# Reading the interface of a helical minibinder against a bacterial peptidase domain

The starting design was a 65-residue minibinder that laid two helices against a bacterial peptidase M15A C-terminal domain-containing protein. A computational model supplied both the structures and the changes in binding, and nothing was measured.

Target sequence: MSNMYLSPHFRLSEFTRSATAERLQINNQPDAAHLQNLMQLAQSLEEVRALFNVPLLVSSGYRSAALNQAVGGVATSDHAQGLAADFTVQGQSVQEVCQAIERSGIRFDQLIFEQGVTDWVHLGIGSRMRQQVLSWRRGVGYVPGIRKIETGGV

Starting binder sequence: MKQIKDVRNEEDFAEVFRFLYRWYRTVVAHIRRENPGRYPELLEEVTAAFIEVNEALTERYERAQ

Modelled complex:
Amino acid sequence: MSNMYLSPHFRLSEFTRSATAERLQINNQPDAAHLQNLMQLAQSLEEVRALFNVPLLVSSGYRSAALNQAVGGVATSDHAQGLAADFTVQGQSVQEVCQAIERSGIRFDQLIFEQGVTDWVHLGIGSRMRQQVLSWRRGVGYVPGIRKIETGGV
Amino acid sequence: MKQIKDVRNEEDFAEVFRFLYRWYRTVVAHIRRENPGRYPELLEEVTAAFIEVNEALTERYERAQ
């Protein structure tokens, strides 16, 4: 399967590339069902891209079952189905990107402002399509809405 | 409608890609509705066809750049 376009601005490798998969020699190629999902995901990312008119930088997309396990993902992760992407938008804060997506009317299942060593956007298009908006921080967990999560001083 | 052989730029590419993808979604939805018992097999067949055409479109677009 070549590095074909899944949408006008997104190629397959943007969703499948993984330094972990390369290091561990894990095959991270989607089957037909996961590829179908990735094409739907790429359409959703095109809508996001149109809000900012600059490239999205995808850091994680499709994770095969083996890759998902290797990175410590839960077995039911949308990434394992090709239904989620983690990304940033160059030149935009992650919080501002999340707020723009929330206000845009773009359809999704989950939108999460992820706050780790670095921040990223998680956009999921799982079948429930809940329009659920969350923020997450390591050590705290999930809270509703798009906001910075503070850790306690102690 | 623009054909693959006529693709020269990003606008042409996007037009043909959107048509190809709309065709793919339509066929997949039809199979799911009318042939659910054979959906996994038929999805693989239609997806293989989509990949073949998509690779031709991608190759044409890359050459035009």

The site had two parts. The target's N-terminal loop, from Met1 to Arg11, met binder residues including Phe13 and Phe17 on helix 1 and Ile51, Asn54, Glu55, Thr58 and Glu62 on helix 2. A target helix, with contacts from Ala32 to Gln43, faced the binder's Tyr21, Tyr24, Tyr39, Leu43, Thr47 and Phe50. Each mutant was made from, and compared with, the best design so far, called the parent sequence.

## Aromatic rings across the site

The Phe50Trp mutant was predicted to bind the target about as well as the parent sequence. Phe50, on binder helix 2, lay against the target's Met39, and tryptophan did the same. Methionine's flexible, sulfur-containing side chain suits aromatic faces, but the larger ring found no new partner. Phenylalanine stayed.

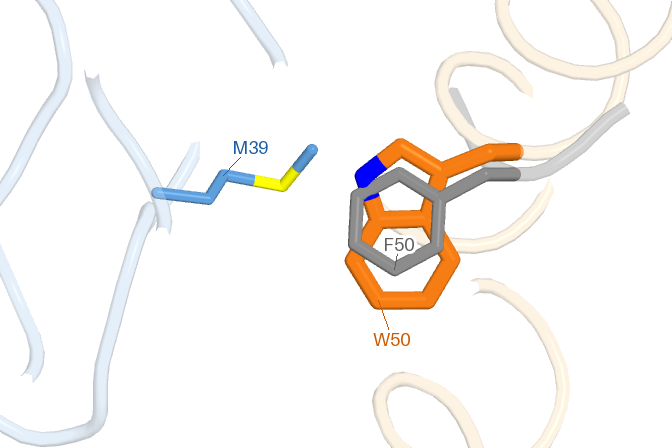
Phe50Trp beside the target's Met39, with the old side chain in gray, the new one in orange and target residues in blue. The close-ups each come from a single predicted structure, whose polar contacts are dashed; some don't hold up in repeat predictions, and the text doesn't count them.

In the Phe17Met mutant, predicted recognition of the target was far poorer. Phe17, on helix 1, had covered the target's Leu6, Ser7 and Pro8. Methionine reached Tyr5, Leu6 and Ser7 but missed Pro8, and amid other shifts the binder's Tyr21 lost the target's Gln43. Proline stacks well on aromatic rings, so a flexible chain was probably a poor substitute. The edit was dropped.

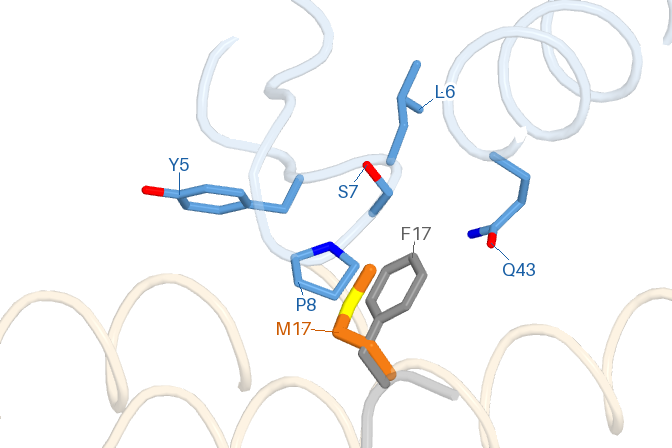
Phe17Met with the target's Tyr5, Leu6, Ser7, Pro8 and Gln43.

## The face of the target helix

The Tyr24Arg mutant was likely a much looser binder than the parent sequence, according to the prediction. Tyr24, on helix 1, had rested on the target's Met39. Arginine kept that contact and added Gln36, so the contacts alone did not explain the decline. Placing an unpaired charge beside a nonpolar residue may have been costly, and tyrosine was retained.

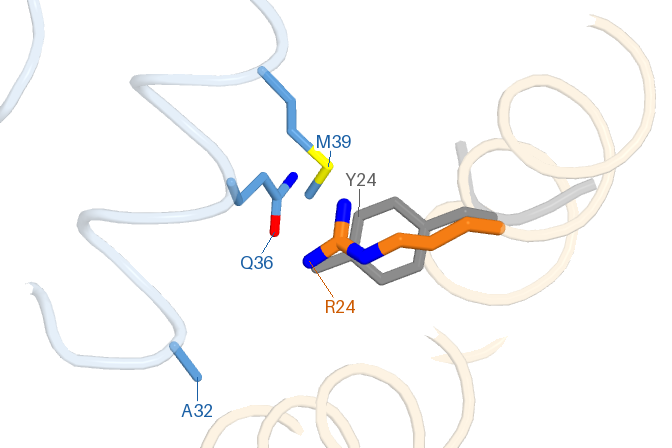
Tyr24Arg with the target's Ala32, Gln36 and Met39.

The modelled interaction made by the Tyr39Asn mutant lost strength against the parent sequence. Tyr39, on helix 2, had hydrogen-bonded to the target's Gln36, whereas the shorter asparagine made no lasting contact. The binder's Tyr24 and Arg32 bonded to Gln36 instead, but its Leu43 lost the target's Ala33 and its Thr47 lost Ala32. The new polar contacts apparently did not make up for this, and the edit was set aside.

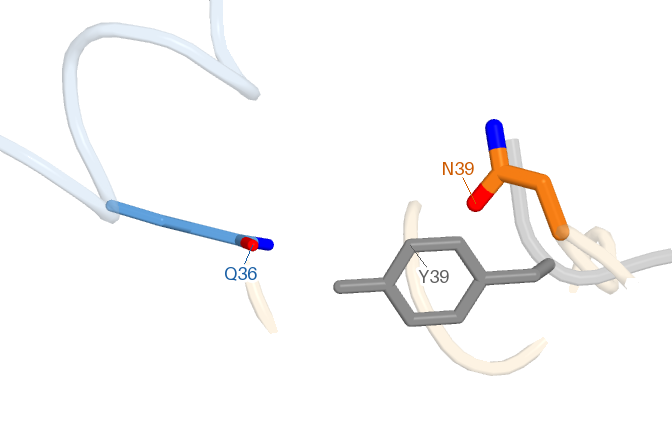
Tyr39Asn near the target's Gln36.

For Leu43Lys, predicted affinity declined steeply from that of the parent sequence. Leu43, on helix 2, had covered the target's Ala32 and Ala33. Lysine left both to lie against Gln36 and hydrogen-bond with it, while the binder's Thr47 also came off Ala32. Alanines offer only methyl groups, so this patch probably needed a nonpolar cover more than a nearby hydrogen bond. Leucine stayed.

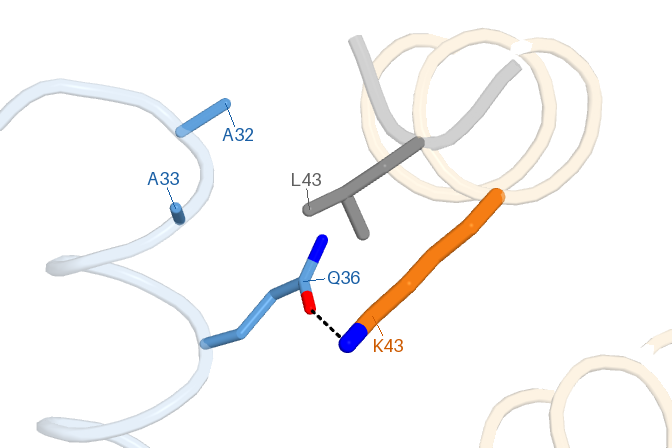
Leu43Lys with the target's Ala32, Ala33 and Gln36.

Against the target, the Phe13Met + Thr47Tyr mutant was predicted to perform far worse than the parent sequence. Phe13 had sat on the target's Tyr5 and Pro8, and Thr47 on Ala32. The mutant could not be placed reliably, so its contacts were unknown. Losing a ring at the loop or adding bulk at the helix could each have been responsible, and neither edit was kept.

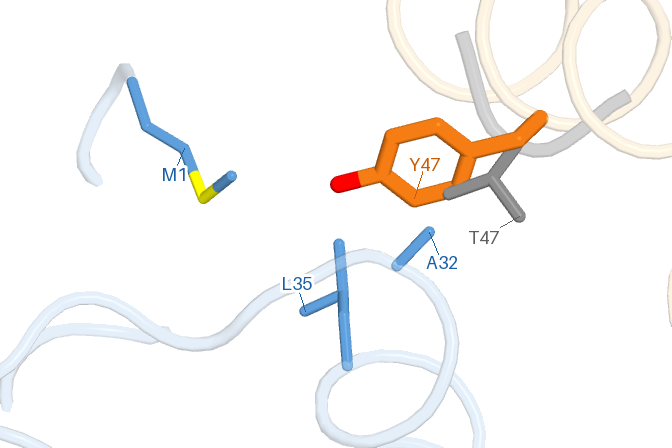
Thr47Tyr with the target's Met1, Ala32 and Leu35.

## Along the N-terminal loop

The Phe17Trp mutant was predicted to bind the target better than the parent sequence. Tryptophan preserved the contacts with the target's Leu6, Ser7 and Pro8, extended to Tyr5 and hydrogen-bonded to its backbone. Unlike phenylalanine or methionine, tryptophan combines a broad ring with an NH donor, a plausible match for a loop with an exposed backbone. Although the binder's Glu55 lost its bond to the backbone of the target's Ser2, this mutant became the parent sequence.

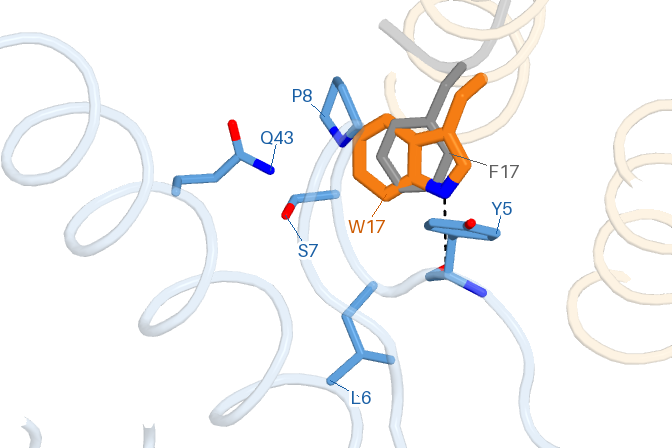
Phe17Trp with the target's Tyr5, Leu6, Ser7, Pro8 and Gln43.

In the Asn54Leu mutant, computed recognition of the target was poorer. Asn54, on helix 2, had touched the target's Met4 and hydrogen-bonded to the backbone of Tyr5. Leucine, similar in size but nonpolar, kept only the Met4 contact. Covering a backbone polar group without supplying a partner probably outweighed the contacts gained by the binder's Trp17 and Glu55. Asparagine remained.

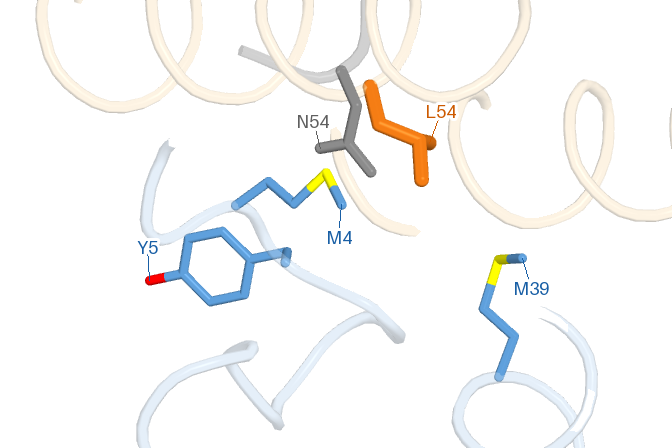
Asn54Leu with the target's Met4, Tyr5 and Met39.

The Trp17Met + Arg18Ile mutant was expected to bind far more loosely than the parent sequence. Methionine gave up the target's Pro8 and the bond to the Tyr5 backbone. Next door, Arg18 had only grazed Pro8, and isoleucine held no stable contact. Methionine had already fared badly alone, making position 17 the likelier cause, though a contribution from Ile18 could not be excluded. Both edits were discarded.

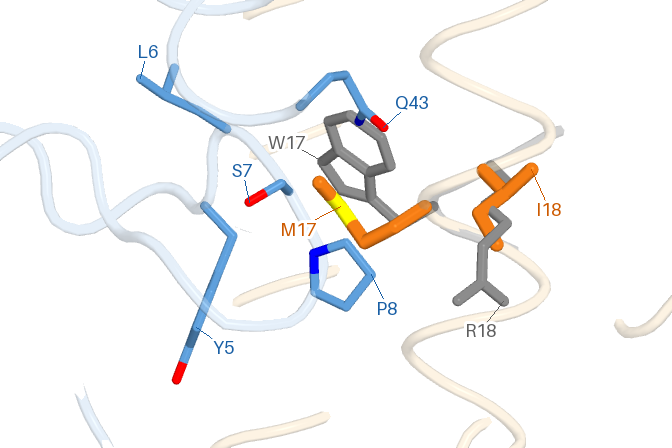
Trp17Met + Arg18Ile with the target's Tyr5, Leu6, Ser7, Pro8 and Gln43.

## The ends of the interface

The predicted interaction made by the Tyr39Ser + Thr58Trp mutant lost much of its strength. In this parent sequence, Tyr39 only brushed the target's Gln36, while Thr58, on helix 2, lay against Tyr5. No dependable placement emerged for the mutant. Tryptophan may have crowded the loop, but shortening residue 39 had also hurt earlier, so the blame could not be assigned. The pair was dropped.

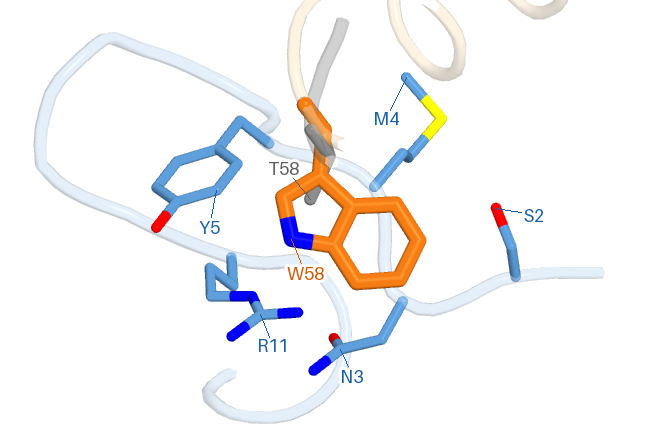
Thr58Trp with the target's Ser2, Asn3, Met4, Tyr5 and Arg11.

For Arg32Leu + Glu55Lys, computed affinity fell below that of the parent sequence. Arg32, on helix 1, had been marginally in touch with the target's Gln36, while Glu55 had lain against Ser2 and hydrogen-bonded to it. Neither replacement kept a persistent contact, though the binder's Phe50 gained the target's Met4. Lysine cannot accept a hydrogen bond as glutamate does, a possible cause that this pair did not isolate. Neither edit was carried forward.

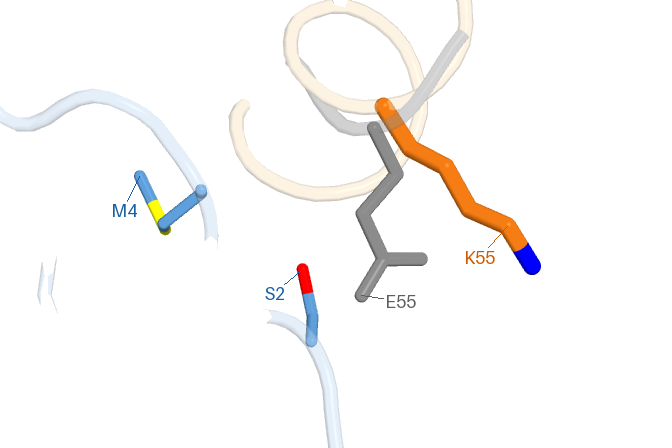
Glu55Lys with the target's Ser2 and Met4.

Against the target, the Glu10Arg mutant performed on a par with the parent sequence in the model. Glu10, early in helix 1, had hydrogen-bonded to the target's His9. Arginine instead leaned on His9 and bonded to the backbone of Pro8, and the binder's Trp17 picked up the target's Gln43. This position seemed to accept a long polar side chain of either charge. Glutamate was kept.

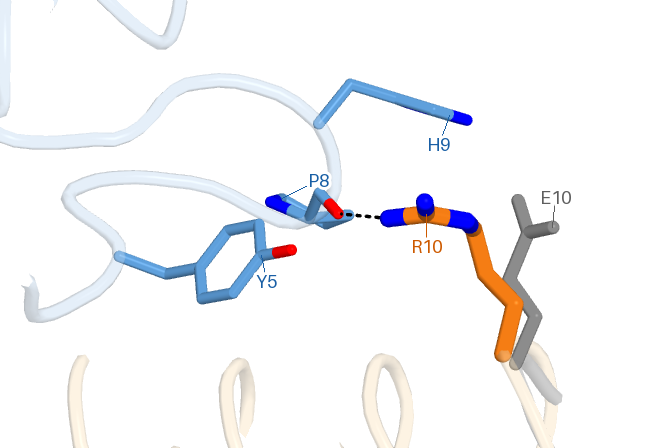
Glu10Arg with the target's Tyr5, Pro8 and His9.

The Glu62Asp mutant was predicted to bind the target better than the parent sequence. Both acids, near the end of helix 2, formed a salt bridge with the target's Arg11, so the contact changes lay elsewhere. The binder's Glu55 regained the Ser2 backbone and touched Met4, and its Thr58 hydrogen-bonded to the Tyr5 backbone. Aspartate, shorter by one methylene, may have let the helix settle closer to the loop. This mutant became the parent sequence, carrying Trp17 and Asp62.

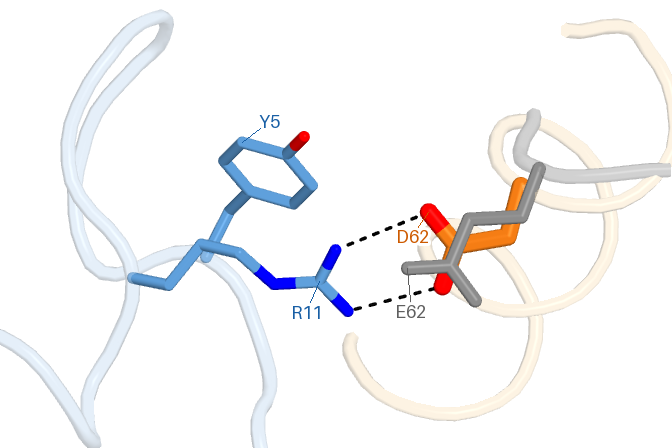
Glu62Asp with the target's Tyr5 and Arg11.

In the Trp17Gly + Asp62Trp mutant, predicted recognition of the target was much poorer, and the model found no convincing arrangement for the complex. One edit removed the ring that spanned the target's Tyr5 to Pro8 and introduced glycine, which tends to destabilize helices. The other removed the charge paired with Arg11. Either could have been damaging, and both were rejected.

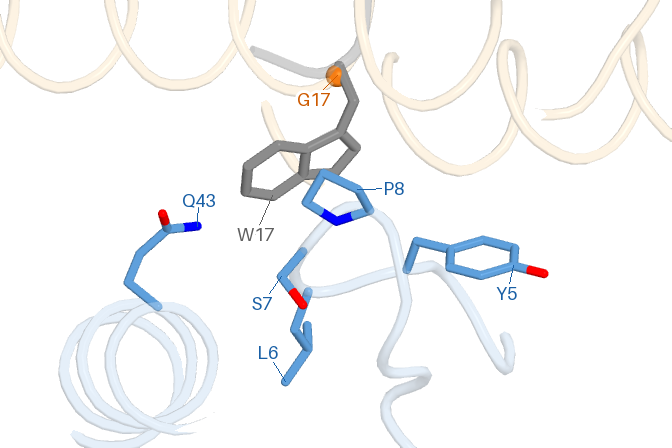
Trp17Gly, with the mutant laid onto the parent sequence's pose, beside the target's Tyr5, Leu6, Ser7, Pro8 and Gln43.

## Around the target's Ala32 and Gln36

The Val28Leu + Leu43Phe mutant was likely a tighter binder than the parent sequence, according to the prediction. Residue 28, on helix 1, only skimmed the target's Gln36 before and after. Leu43 by now did little more, whereas phenylalanine spread across Ala32, Ala33 and Gln36. A broad nonpolar ring plausibly suited this patch, although no mutant separated its effect from that of Leu28. Both edits entered the parent sequence.

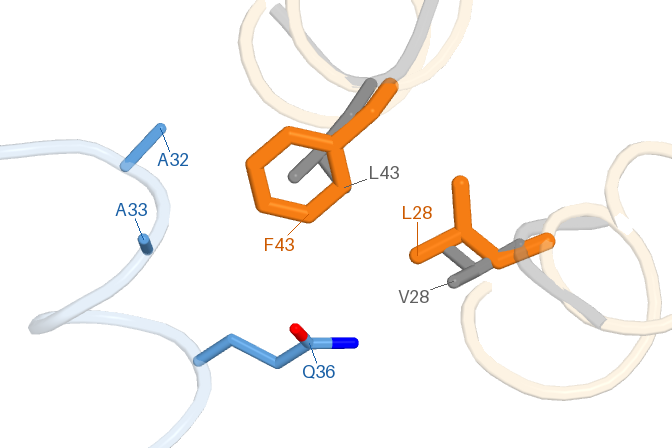
Val28Leu + Leu43Phe with the target's Ala32, Ala33 and Gln36.

The modelled interaction made by the Glu44Trp mutant weakened relative to the parent sequence. Glu44, on helix 2, had hardly reached the target's Ala32, and tryptophan settled against it. The added contact did not account for the decline. One alanine may have offered too little cover for a large ring at the edge of the site. Glutamate stayed.

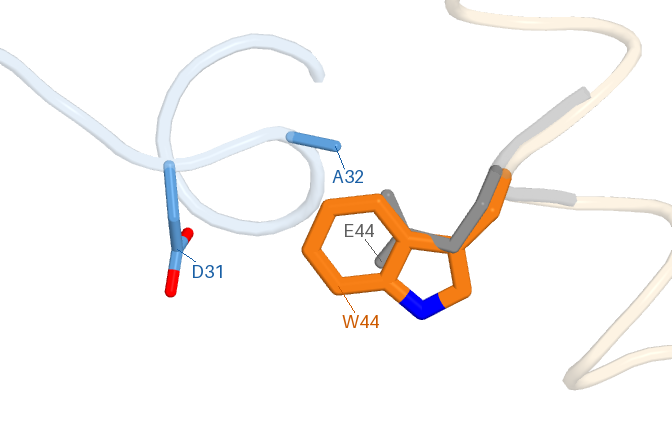
Glu44Trp with the target's Asp31 and Ala32.

For Phe43Tyr + Phe50Ile, predicted affinity dropped sharply. Tyrosine lay against the target's Gln36 and hydrogen-bonded to it but abandoned Ala32 and Ala33, as lysine had. Isoleucine scarcely reached Met39, where both aromatic residues had packed. The binder's Trp17 also lost its backbone bond, and its Ile51 lost the target's Met1. Either edit could have unsettled the fit, and neither was kept.

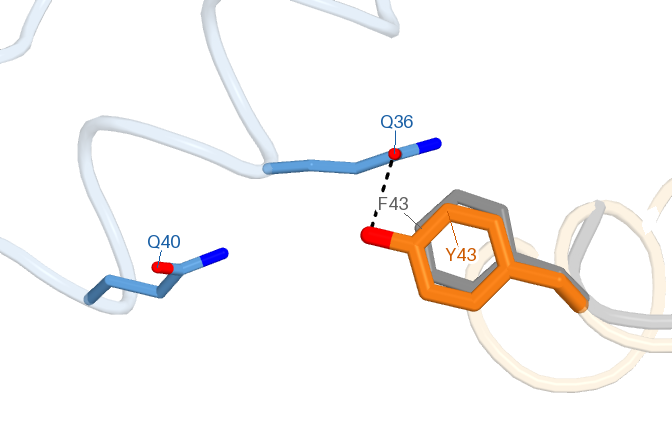
Phe43Tyr, with the old binder laid onto the new pose, beside the target's Gln36 and Gln40.

## Helix 2 against the loop backbone

Against the target, the Thr58Leu mutant was predicted to perform far worse than the parent sequence. Thr58 now touched the target's Met4 and Tyr5 and hydrogen-bonded to the Tyr5 backbone. Leucine, lacking a hydroxyl, lost that bond and lay against Tyr5 and Arg11. The binder's Ile51 lost Met1, and its Glu55 lost Met4 and the Ser2 backbone, though Phe50 gained Met4. A small polar residue apparently let the helix sit snugly, and threonine remained.

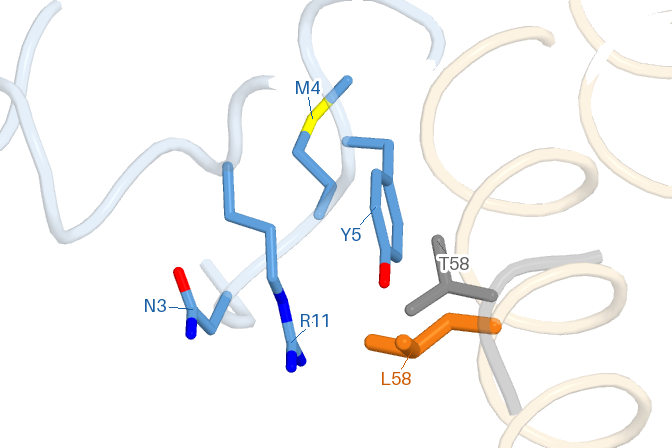
Thr58Leu with the target's Asn3, Met4, Tyr5 and Arg11.

The Glu55Gln mutant was predicted to bind the target about as well as the parent sequence. Glutamine still lay against the target's Ser2 and hydrogen-bonded to it, although the Ser2 backbone bond, the Met4 contact and Ile51's contact with Met1 disappeared. Hydrogen bonding to the serine therefore seemed to matter more than negative charge. Glutamate was retained.

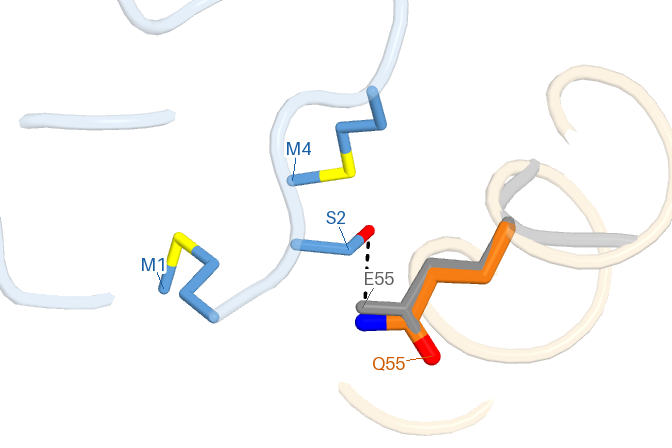
Glu55Gln with the target's Met1, Ser2 and Met4.

## What the target wanted

The best design carried Phe17Trp + Val28Leu + Leu43Phe + Glu62Asp. It was predicted to bind far better than the starting design, with a confidently modelled interface.

Final binder sequence: MKQIKDVRNEEDFAEVWRFLYRWYRTVLAHIRRENPGRYPELFEEVTAAFIEVNEALTERYDRAQ

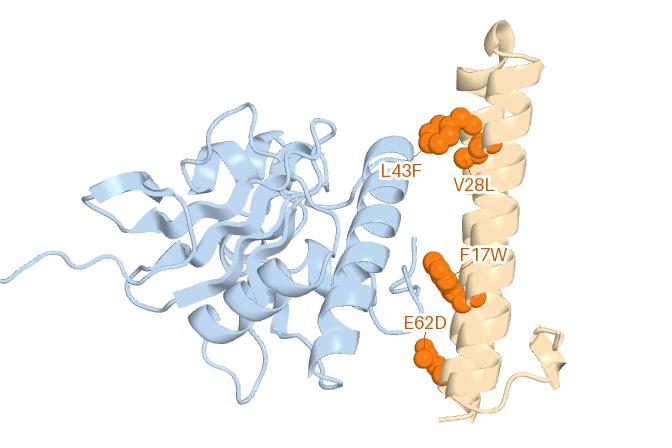
The final complex, with the target in pale blue, the binder in pale orange and side chains that differ from the start as orange spheres.

At the target's loop, the predictions favored an aromatic residue at binder position 17, best of all tryptophan, which covered Tyr5 to Pro8 and bonded to the backbone. They favored compact polar residues, Asn54 and Thr58, against that same backbone, a hydrogen-bonding partner for Ser2 at position 55, and the shorter acid, Asp62, opposite Arg11. Position 10 tolerated either charge.

At the target's helix, the predictions favored Tyr24 and an aromatic residue at position 50 around Met39, with a nonpolar cover for Ala32 and Ala33 at position 43, where phenylalanine did best in the company of Leu28. The binder's Tyr21, Ile51 and Tyr61 also made contacts but were never varied.

The changes to avoid, by these predictions, were methionine at position 17, positive charge at 24 or 43, shortening Tyr39, tryptophan at 44, and leucine in place of the backbone partners at 54 and 58.